Target, an ECF-subfamily RNA polymerase sigma-70 factor from Lishizhenia: MLLLDDKEILRLHRKGGAFSQKAFNALVSQYAQQLYWQIRRQTKNHEDTNDVLQNTLLKVYKALDKFEGKSALSTWMYSIARNETYTFLEKRNKQVKQEYDDASLELINRSGDLGGLTPTQIENLLFEALDTLPEKQAQVFQLKYFEHLSFNEISKQLGTSVGGLKASYHHAVKKIEENLKNALNLL

Starting design, a 63-residue minibinder: MSKLLELLQDNMFAQYLASMLKFQIKSGIISKEAAIKEMEEFFEKIEGSDEDLELYKEFLEKA

Modelled complex:
Amino acid sequence: MLLLDDKEILRLHRKGGAFSQKAFNALVSQYAQQLYWQIRRQTKNHEDTNDVLQNTLLKVYKALDKFEGKSALSTWMYSIARNETYTFLEKRNKQVKQEYDDASLELINRSGDLGGLTPTQIENLLFEALDTLPEKQAQVFQLKYFEHLSFNEISKQLGTSVGGLKASYHHAVKKIEENLKNALNLL
Amino acid sequence: MSKLLELLQDNMFAQYLASMLKFQIKSGIISKEAAIKEMEEFFEKIEGSDEDLELYKEFLEKA
């Protein structure tokens, strides 16, 4: 799969028409997944994450002409995603506290042994456990577990040795499993 | 516990994939047929249930 670098994406966008559509397709295919997991770490459920992500991607597309190139495109998109997430969470916090009961959960619920908890409850426990990790361990876990990067790919992205990444990931998994086990035992 | 994490991983990615494919259909990036094929390929890879796959295909058909 051929990736477009930031300059190519910007060049195609400025050409307009079909070229601008190609630039948007590249943005979505290359960056949407990592934005999704950044957002989901804060919103902690799929439905809210999906809403924020779609709004973020549309805002990025509309504002792409105004991107000044002072940072990597991903950094700029992360800042937009962060702002959209904070705005969403502020609005959600002013509303009545709600339980996750969206029909989309029924679409994704593969009935397996979930230890007597709903998928939403276990997903919430996973993200709560992730929040207990040192930032670097949480980052490595997110890249490996959620974004499916190989340790070699993560090493290139972060500049950390593969051995160090494997150790960080192992510690994160173990801590998360301990937290999930403890939560299940309290039931 | 590792099996639980794998199951959660597959479930959460299926959610992401379905929603992003629907967004791509609505944005004109891909056809419904291409999106459904991609979902089918993912479910084959994870050996997911036919019942769950049909629910995701229905979700994409309504894009």

The site was mostly helical. Along the binder's first helix, Met1 to Gln9 met target residues including Ile122, Tyr145 and Glu177. Binder Met12 lay among target Trp37, Phe127 and Phe146, while binder Tyr16, Met20 and Phe23 covered a surface running from target Tyr36 to Phe24 and Leu57. All structures and outcomes here were predicted by a model, and none was tested experimentally.

Each design was made from and compared with the best so far, called the reference.

## Design 1: F13Y and Y56D

F13Y with Y56D scored far below the starting reference. Binder Phe13 had only grazed target Gln33 and His148, and Tyr56, in the third helix, had rested against target Ile108. The mutations added a hydroxyl and exchanged a ring for a charge, but the complex could not be modelled reliably, and their effects were inseparable.

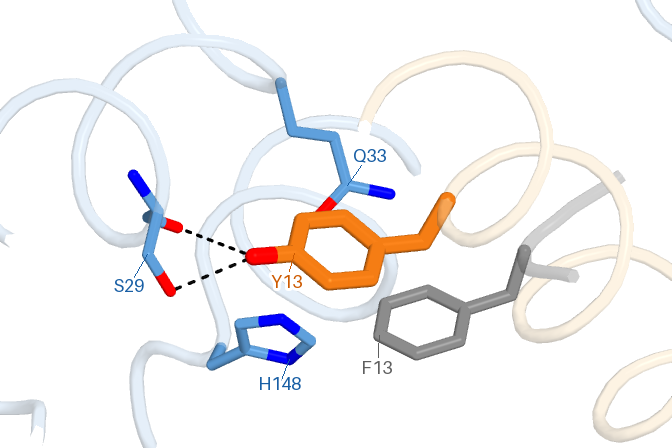
F13Y near target Ser29, Gln33 and His148, with the old side chain gray, the new one orange and target residues blue. Throughout, dashed lines are the polar contacts of just the one model drawn; the description keeps to bonds found in a majority of the models.

## Design 2: M1V and S27A

The predicted effect of M1V and S27A was negative. The binder's terminal Met1 had lain against target Glu177, Leu180 and Lys181, whereas Ser27 merely brushed target Gln21 and Phe24. Valine may have lacked methionine's reach, although the placement was uncertain and S27A could have contributed.

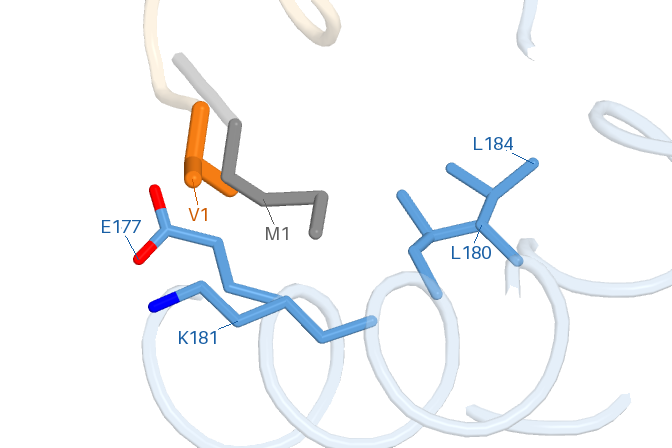
M1V beside target Glu177, Leu180, Lys181 and Leu184.

## Design 3: M20D

M20D made the binder much less likely to bind, by the model, and left no dependable binding arrangement. Met20 had packed against target Ala32 and Leu53. Burying a carboxylate against such nonpolar side chains costs hydration without supplying a partner, which probably explained the drop.

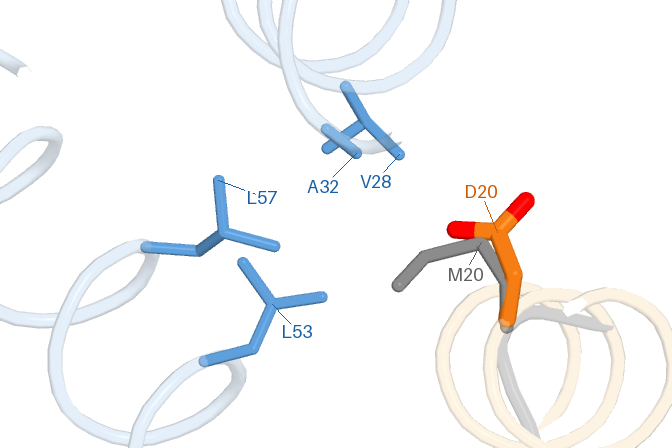
M20D, overlaid on the reference pose, with target Val28, Ala32, Leu53 and Leu57.

## Design 4: S2K and F23V

The design carrying S2K and F23V was far inferior by the score. Binder Ser2 had hardly met target Glu177, but Phe23 had nestled against target Phe24, Gln54 and Leu57. Loss of that ring was the likelier cause, though the mutations were not separated and the new pose was unreliable.

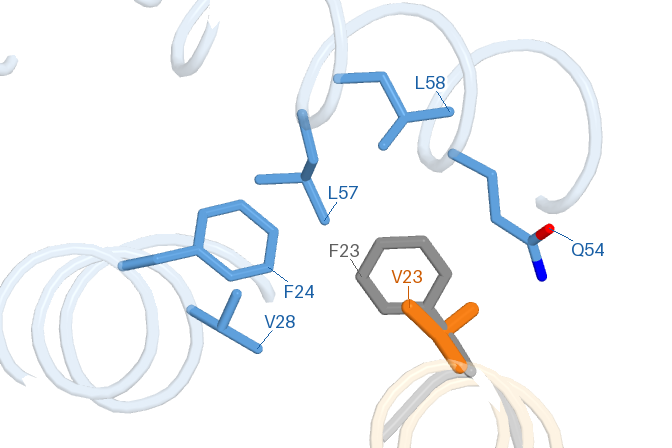
F23V, overlaid on the reference pose, with target Phe24, Val28, Gln54, Leu57 and Leu58.

## Design 5: L5W

L5W scored below the reference. Binder Leu5 had packed against target Glu177 and hydrogen-bonded through its backbone to target Tyr145. The variant could not be placed with confidence; the bulky indole may have crowded this arrangement.

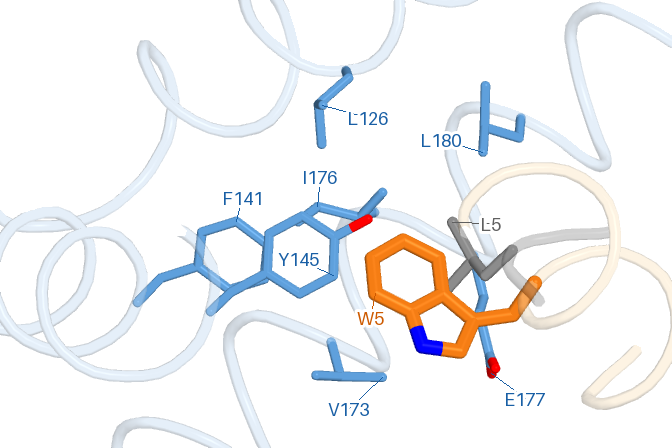
L5W among target Tyr145, Val173, Ile176, Glu177 and Leu180.

## Design 6: S49D

S49D had a strongly negative predicted effect, and the binder's position became uncertain. Ser49, in a binder loop, had made no persistent contact with the target, so the contacts did not explain the result.

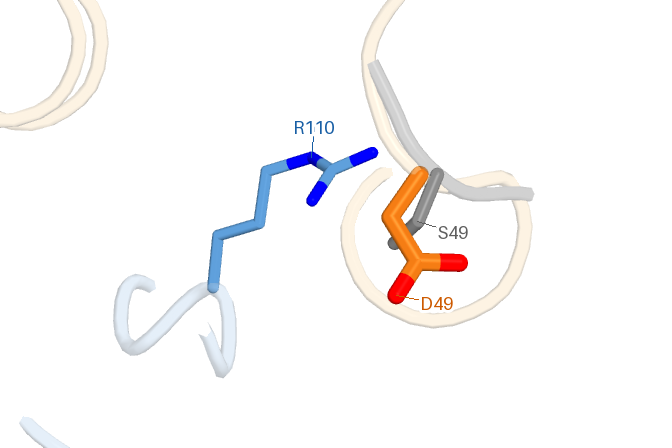
S49D, overlaid on the reference pose, with target Arg110.

## Design 7: L4M and L5F

With L4M and L5F, the design was inferior by the score. Binder Leu4 had touched target Ile122, and Leu5 had adjoined target Tyr145 and Glu177. No trustworthy pose emerged. Like L5W, this suggested little room for an aromatic ring at position 5, though L4M may have shared responsibility.

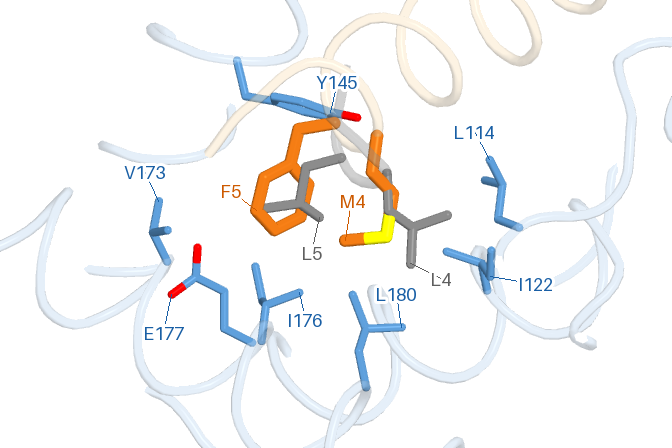
L4M and L5F near target Leu114, Ile122, Tyr145, Glu177 and Leu180.

## Design 8: L8F

L8F scored far below the reference. Binder Leu8 had packed against target Ile122, and the variant had no well-defined placement. Since phenylalanine is also hydrophobic, its larger, flat shape was the probable difficulty.

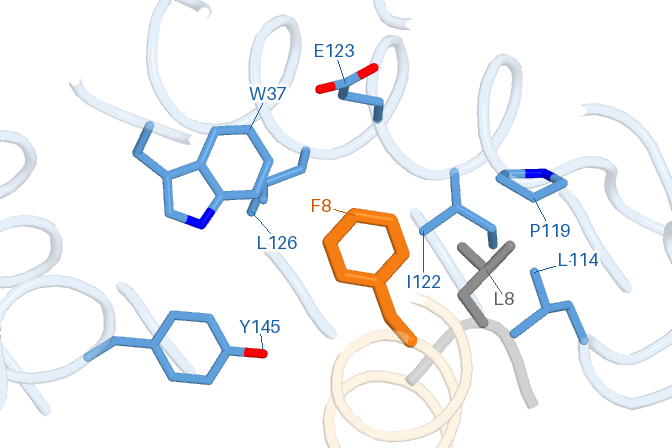
L8F among target Trp37, Pro119, Ile122, Glu123 and Leu126.

## Design 9: N11R and I29V

N11R and I29V made the design much more likely to bind, by the model. Binder Asn11 had only skimmed target Arg110, whereas arginine packed against target Pro119 and formed a salt bridge with Glu123, despite the like charge of target Arg40 nearby. In the binder's loop, Val29 kept isoleucine's contact with target Asn25 but lost Phe24. Elsewhere, binder Leu4 gained target Leu114, and Met12 lost target Leu126 and Tyr145. The salt bridge was the most plausible source of the gain, and both mutations entered the reference.

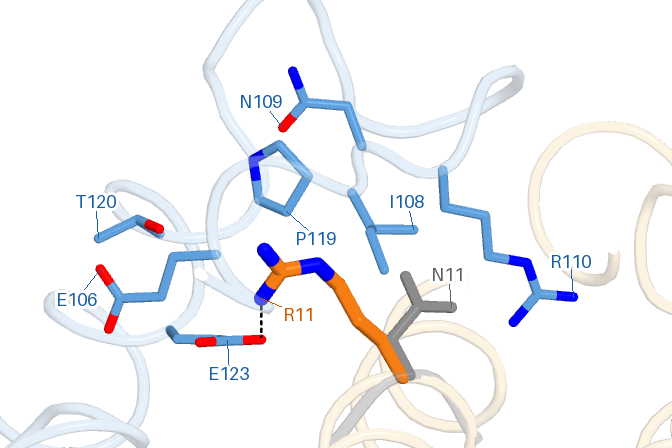
N11R with target Arg110, Pro119, Thr120 and Glu123.

## Design 10: L4K and L7V

The predicted effect of L4K and L7V was strongly negative. Binder Leu4 had lain against target Leu114 and Ile122, while Leu7 scarcely reached target Arg110. A charge on that hydrophobic patch may have been costly, as may valine's weaker helix propensity, but the pose was too uncertain to tell.

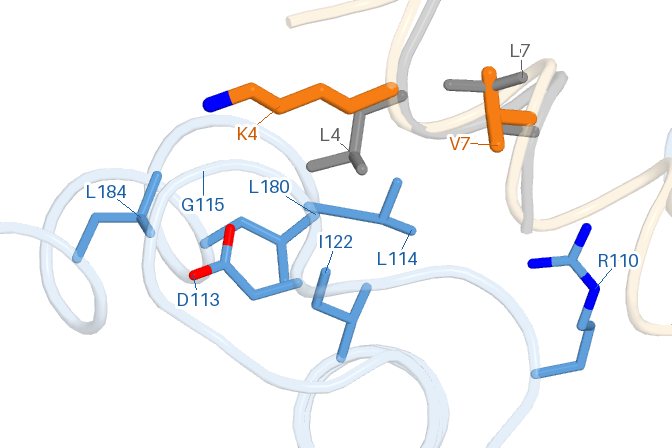
L4K and L7V near target Arg110, Leu114, Ile122 and Leu180.

## Design 11: V29L

V29L scored above the reference and was carried forward. Valine had touched only target Asn25; leucine also reached Gln21 and Phe24. Binder Met12, Met20 and Phe23 gained contacts with target Tyr145, Leu57 and Leu58, respectively. The longer side chain apparently covered this end of the site better.

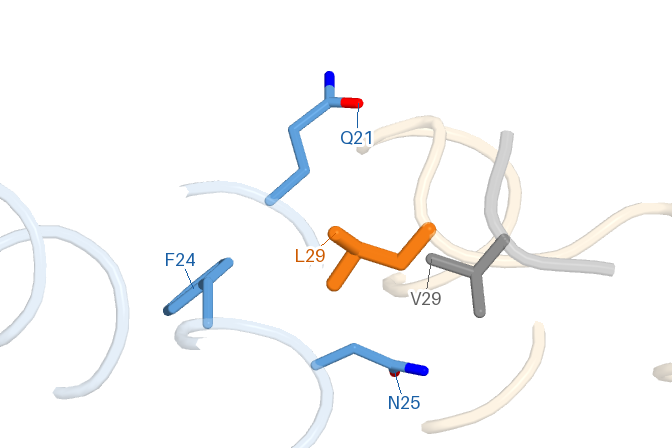
V29L beside target Gln21, Phe24 and Asn25.

## Design 12: M1G and K22I

Together, M1G and K22I were far inferior by the score. Glycine lost Met1's packing against target Glu177, Leu180 and Lys181, while neither lysine nor isoleucine at binder position 22 engaged the target consistently. Contacts along the helix also shifted, with binder Met20 leaving target Leu53. As with M1V, the result suggested a need for a long first side chain, although neither mutation was made alone.

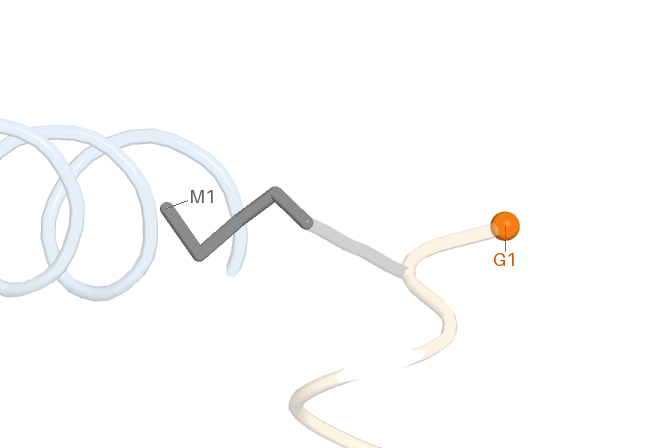
M1G, with the earlier binder overlaid on the new pose and no target residue close enough to draw.

## Design 13: M20L and K26R

M20L with K26R scored about level with the reference and was not retained. Leucine kept methionine's contacts with target Val28 and Ala32 but lost Leu53 and Leu57. Binder Arg26, unlike the lysine before it, formed a salt bridge with target Asp101, and binder Lys22 paired with target Asp102. These gains may have offset the reduced packing, or both may have mattered little.

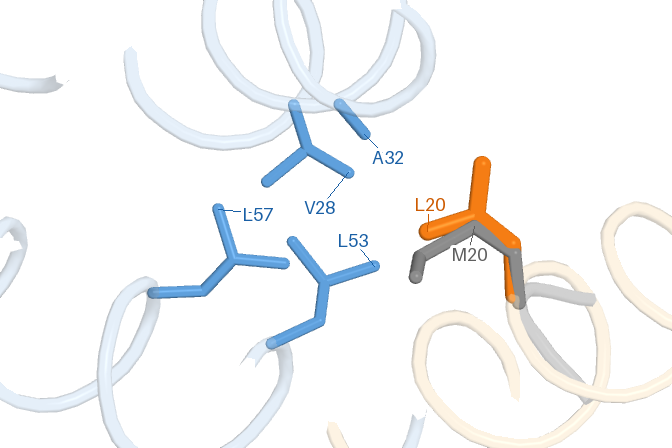
M20L with target Val28, Ala32, Leu53 and Leu57.

## Design 14: Q24K and Y56N

The design with Q24K and Y56N was superior by the score and became the reference. Binder Lys24 preserved glutamine's hydrogen bond to target Asn25 and packing against Val28, and added a hydrogen bond to target Ser29. Binder Asn56 gave up tyrosine's contact with target Ile108, which thus appeared dispensable. Binder Gln15 gained a hydrogen bond to target Glu123, while hydrogen bonds from binder Tyr16 to target Gln33 and from Ser19 to target His46 disappeared. Lysine's extra bond may have helped, but its contribution was not isolated.

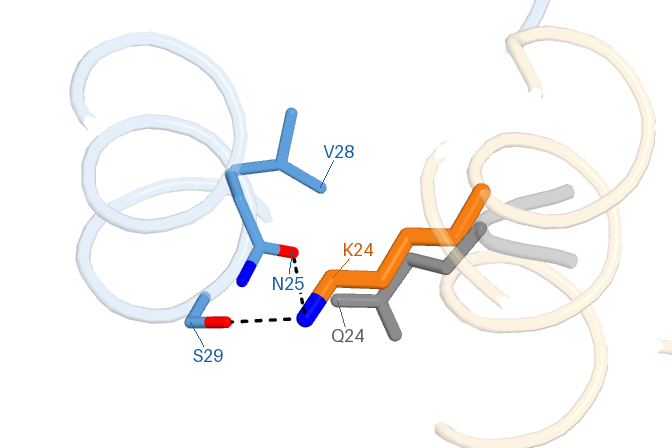
Q24K beside target Asn25, Val28 and Ser29.

## Design 15: R11Y and K24Y

R11Y and K24Y left the binder much less likely to bind, by the model. Binder Tyr11 still touched target Pro119, but arginine's salt bridge with Glu123 and hydrogen bond to Thr120 were gone. Binder Tyr24 still packed against target Val28 but lost the hydrogen bonds to Asn25 and Ser29. The rings apparently could not substitute for long, flexible polar side chains, though the cost of each was unknown.

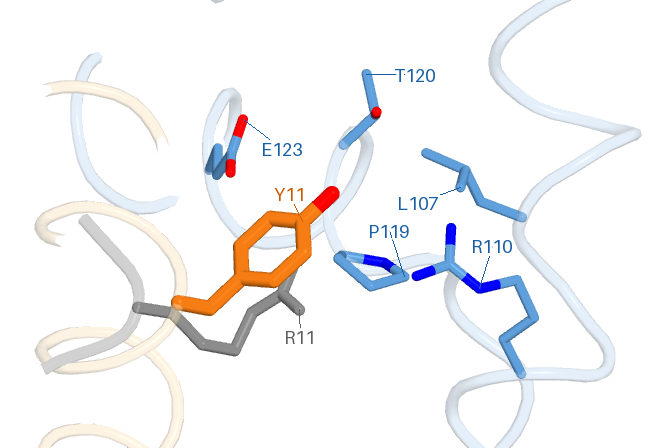
R11Y with target Arg110, Pro119, Thr120 and Glu123.

## Final design and target preferences

Design 14 was the best overall. It differed from the start by N11R, Q24K, I29L and Y56N, scored far above it, and had a confidently predicted interface.

Final sequence: MSKLLELLQDRMFAQYLASMLKFKIKSGLISKEAAIKEMEEFFEKIEGSDEDLELNKEFLEKA

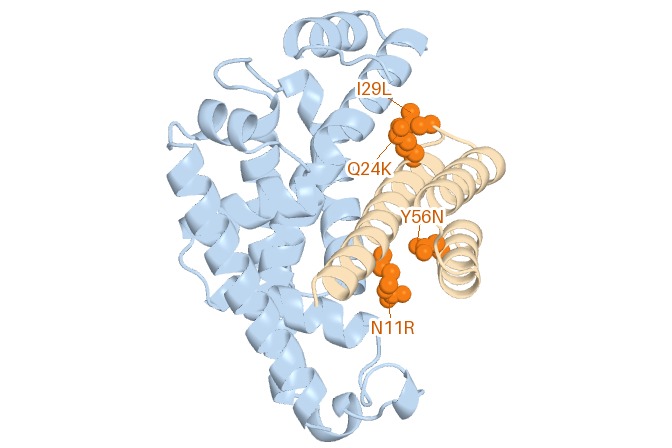
The final complex, with the target pale blue, the binder pale orange and side chains differing from the start as orange spheres.

The predictions favored a long helix with well-fitted nonpolar side chains. These included binder Met1 against target Leu180, leucines at 4, 5 and 8, a hydrophobic residue at 20 over target Val28 and Ala32, Phe23 against target Phe24 and Leu57, and Leu29 just beyond the helix. Binder Gln9, Met12, Gln15, Tyr16 and Ser19 also carried the interface but were never varied.

Among polar contacts, the predictions favored arginine at binder position 11, facing target Glu123 and Thr120, and lysine at 24, facing target Asn25 and Ser29. They disfavored aromatic rings at 5 and 8, aspartate at 20 and, for unclear reasons, aspartate at 49. On the weaker evidence of paired mutations, they also argued against shortening residues 1 or 23, a charge at 4, and tyrosines at 11 and 24.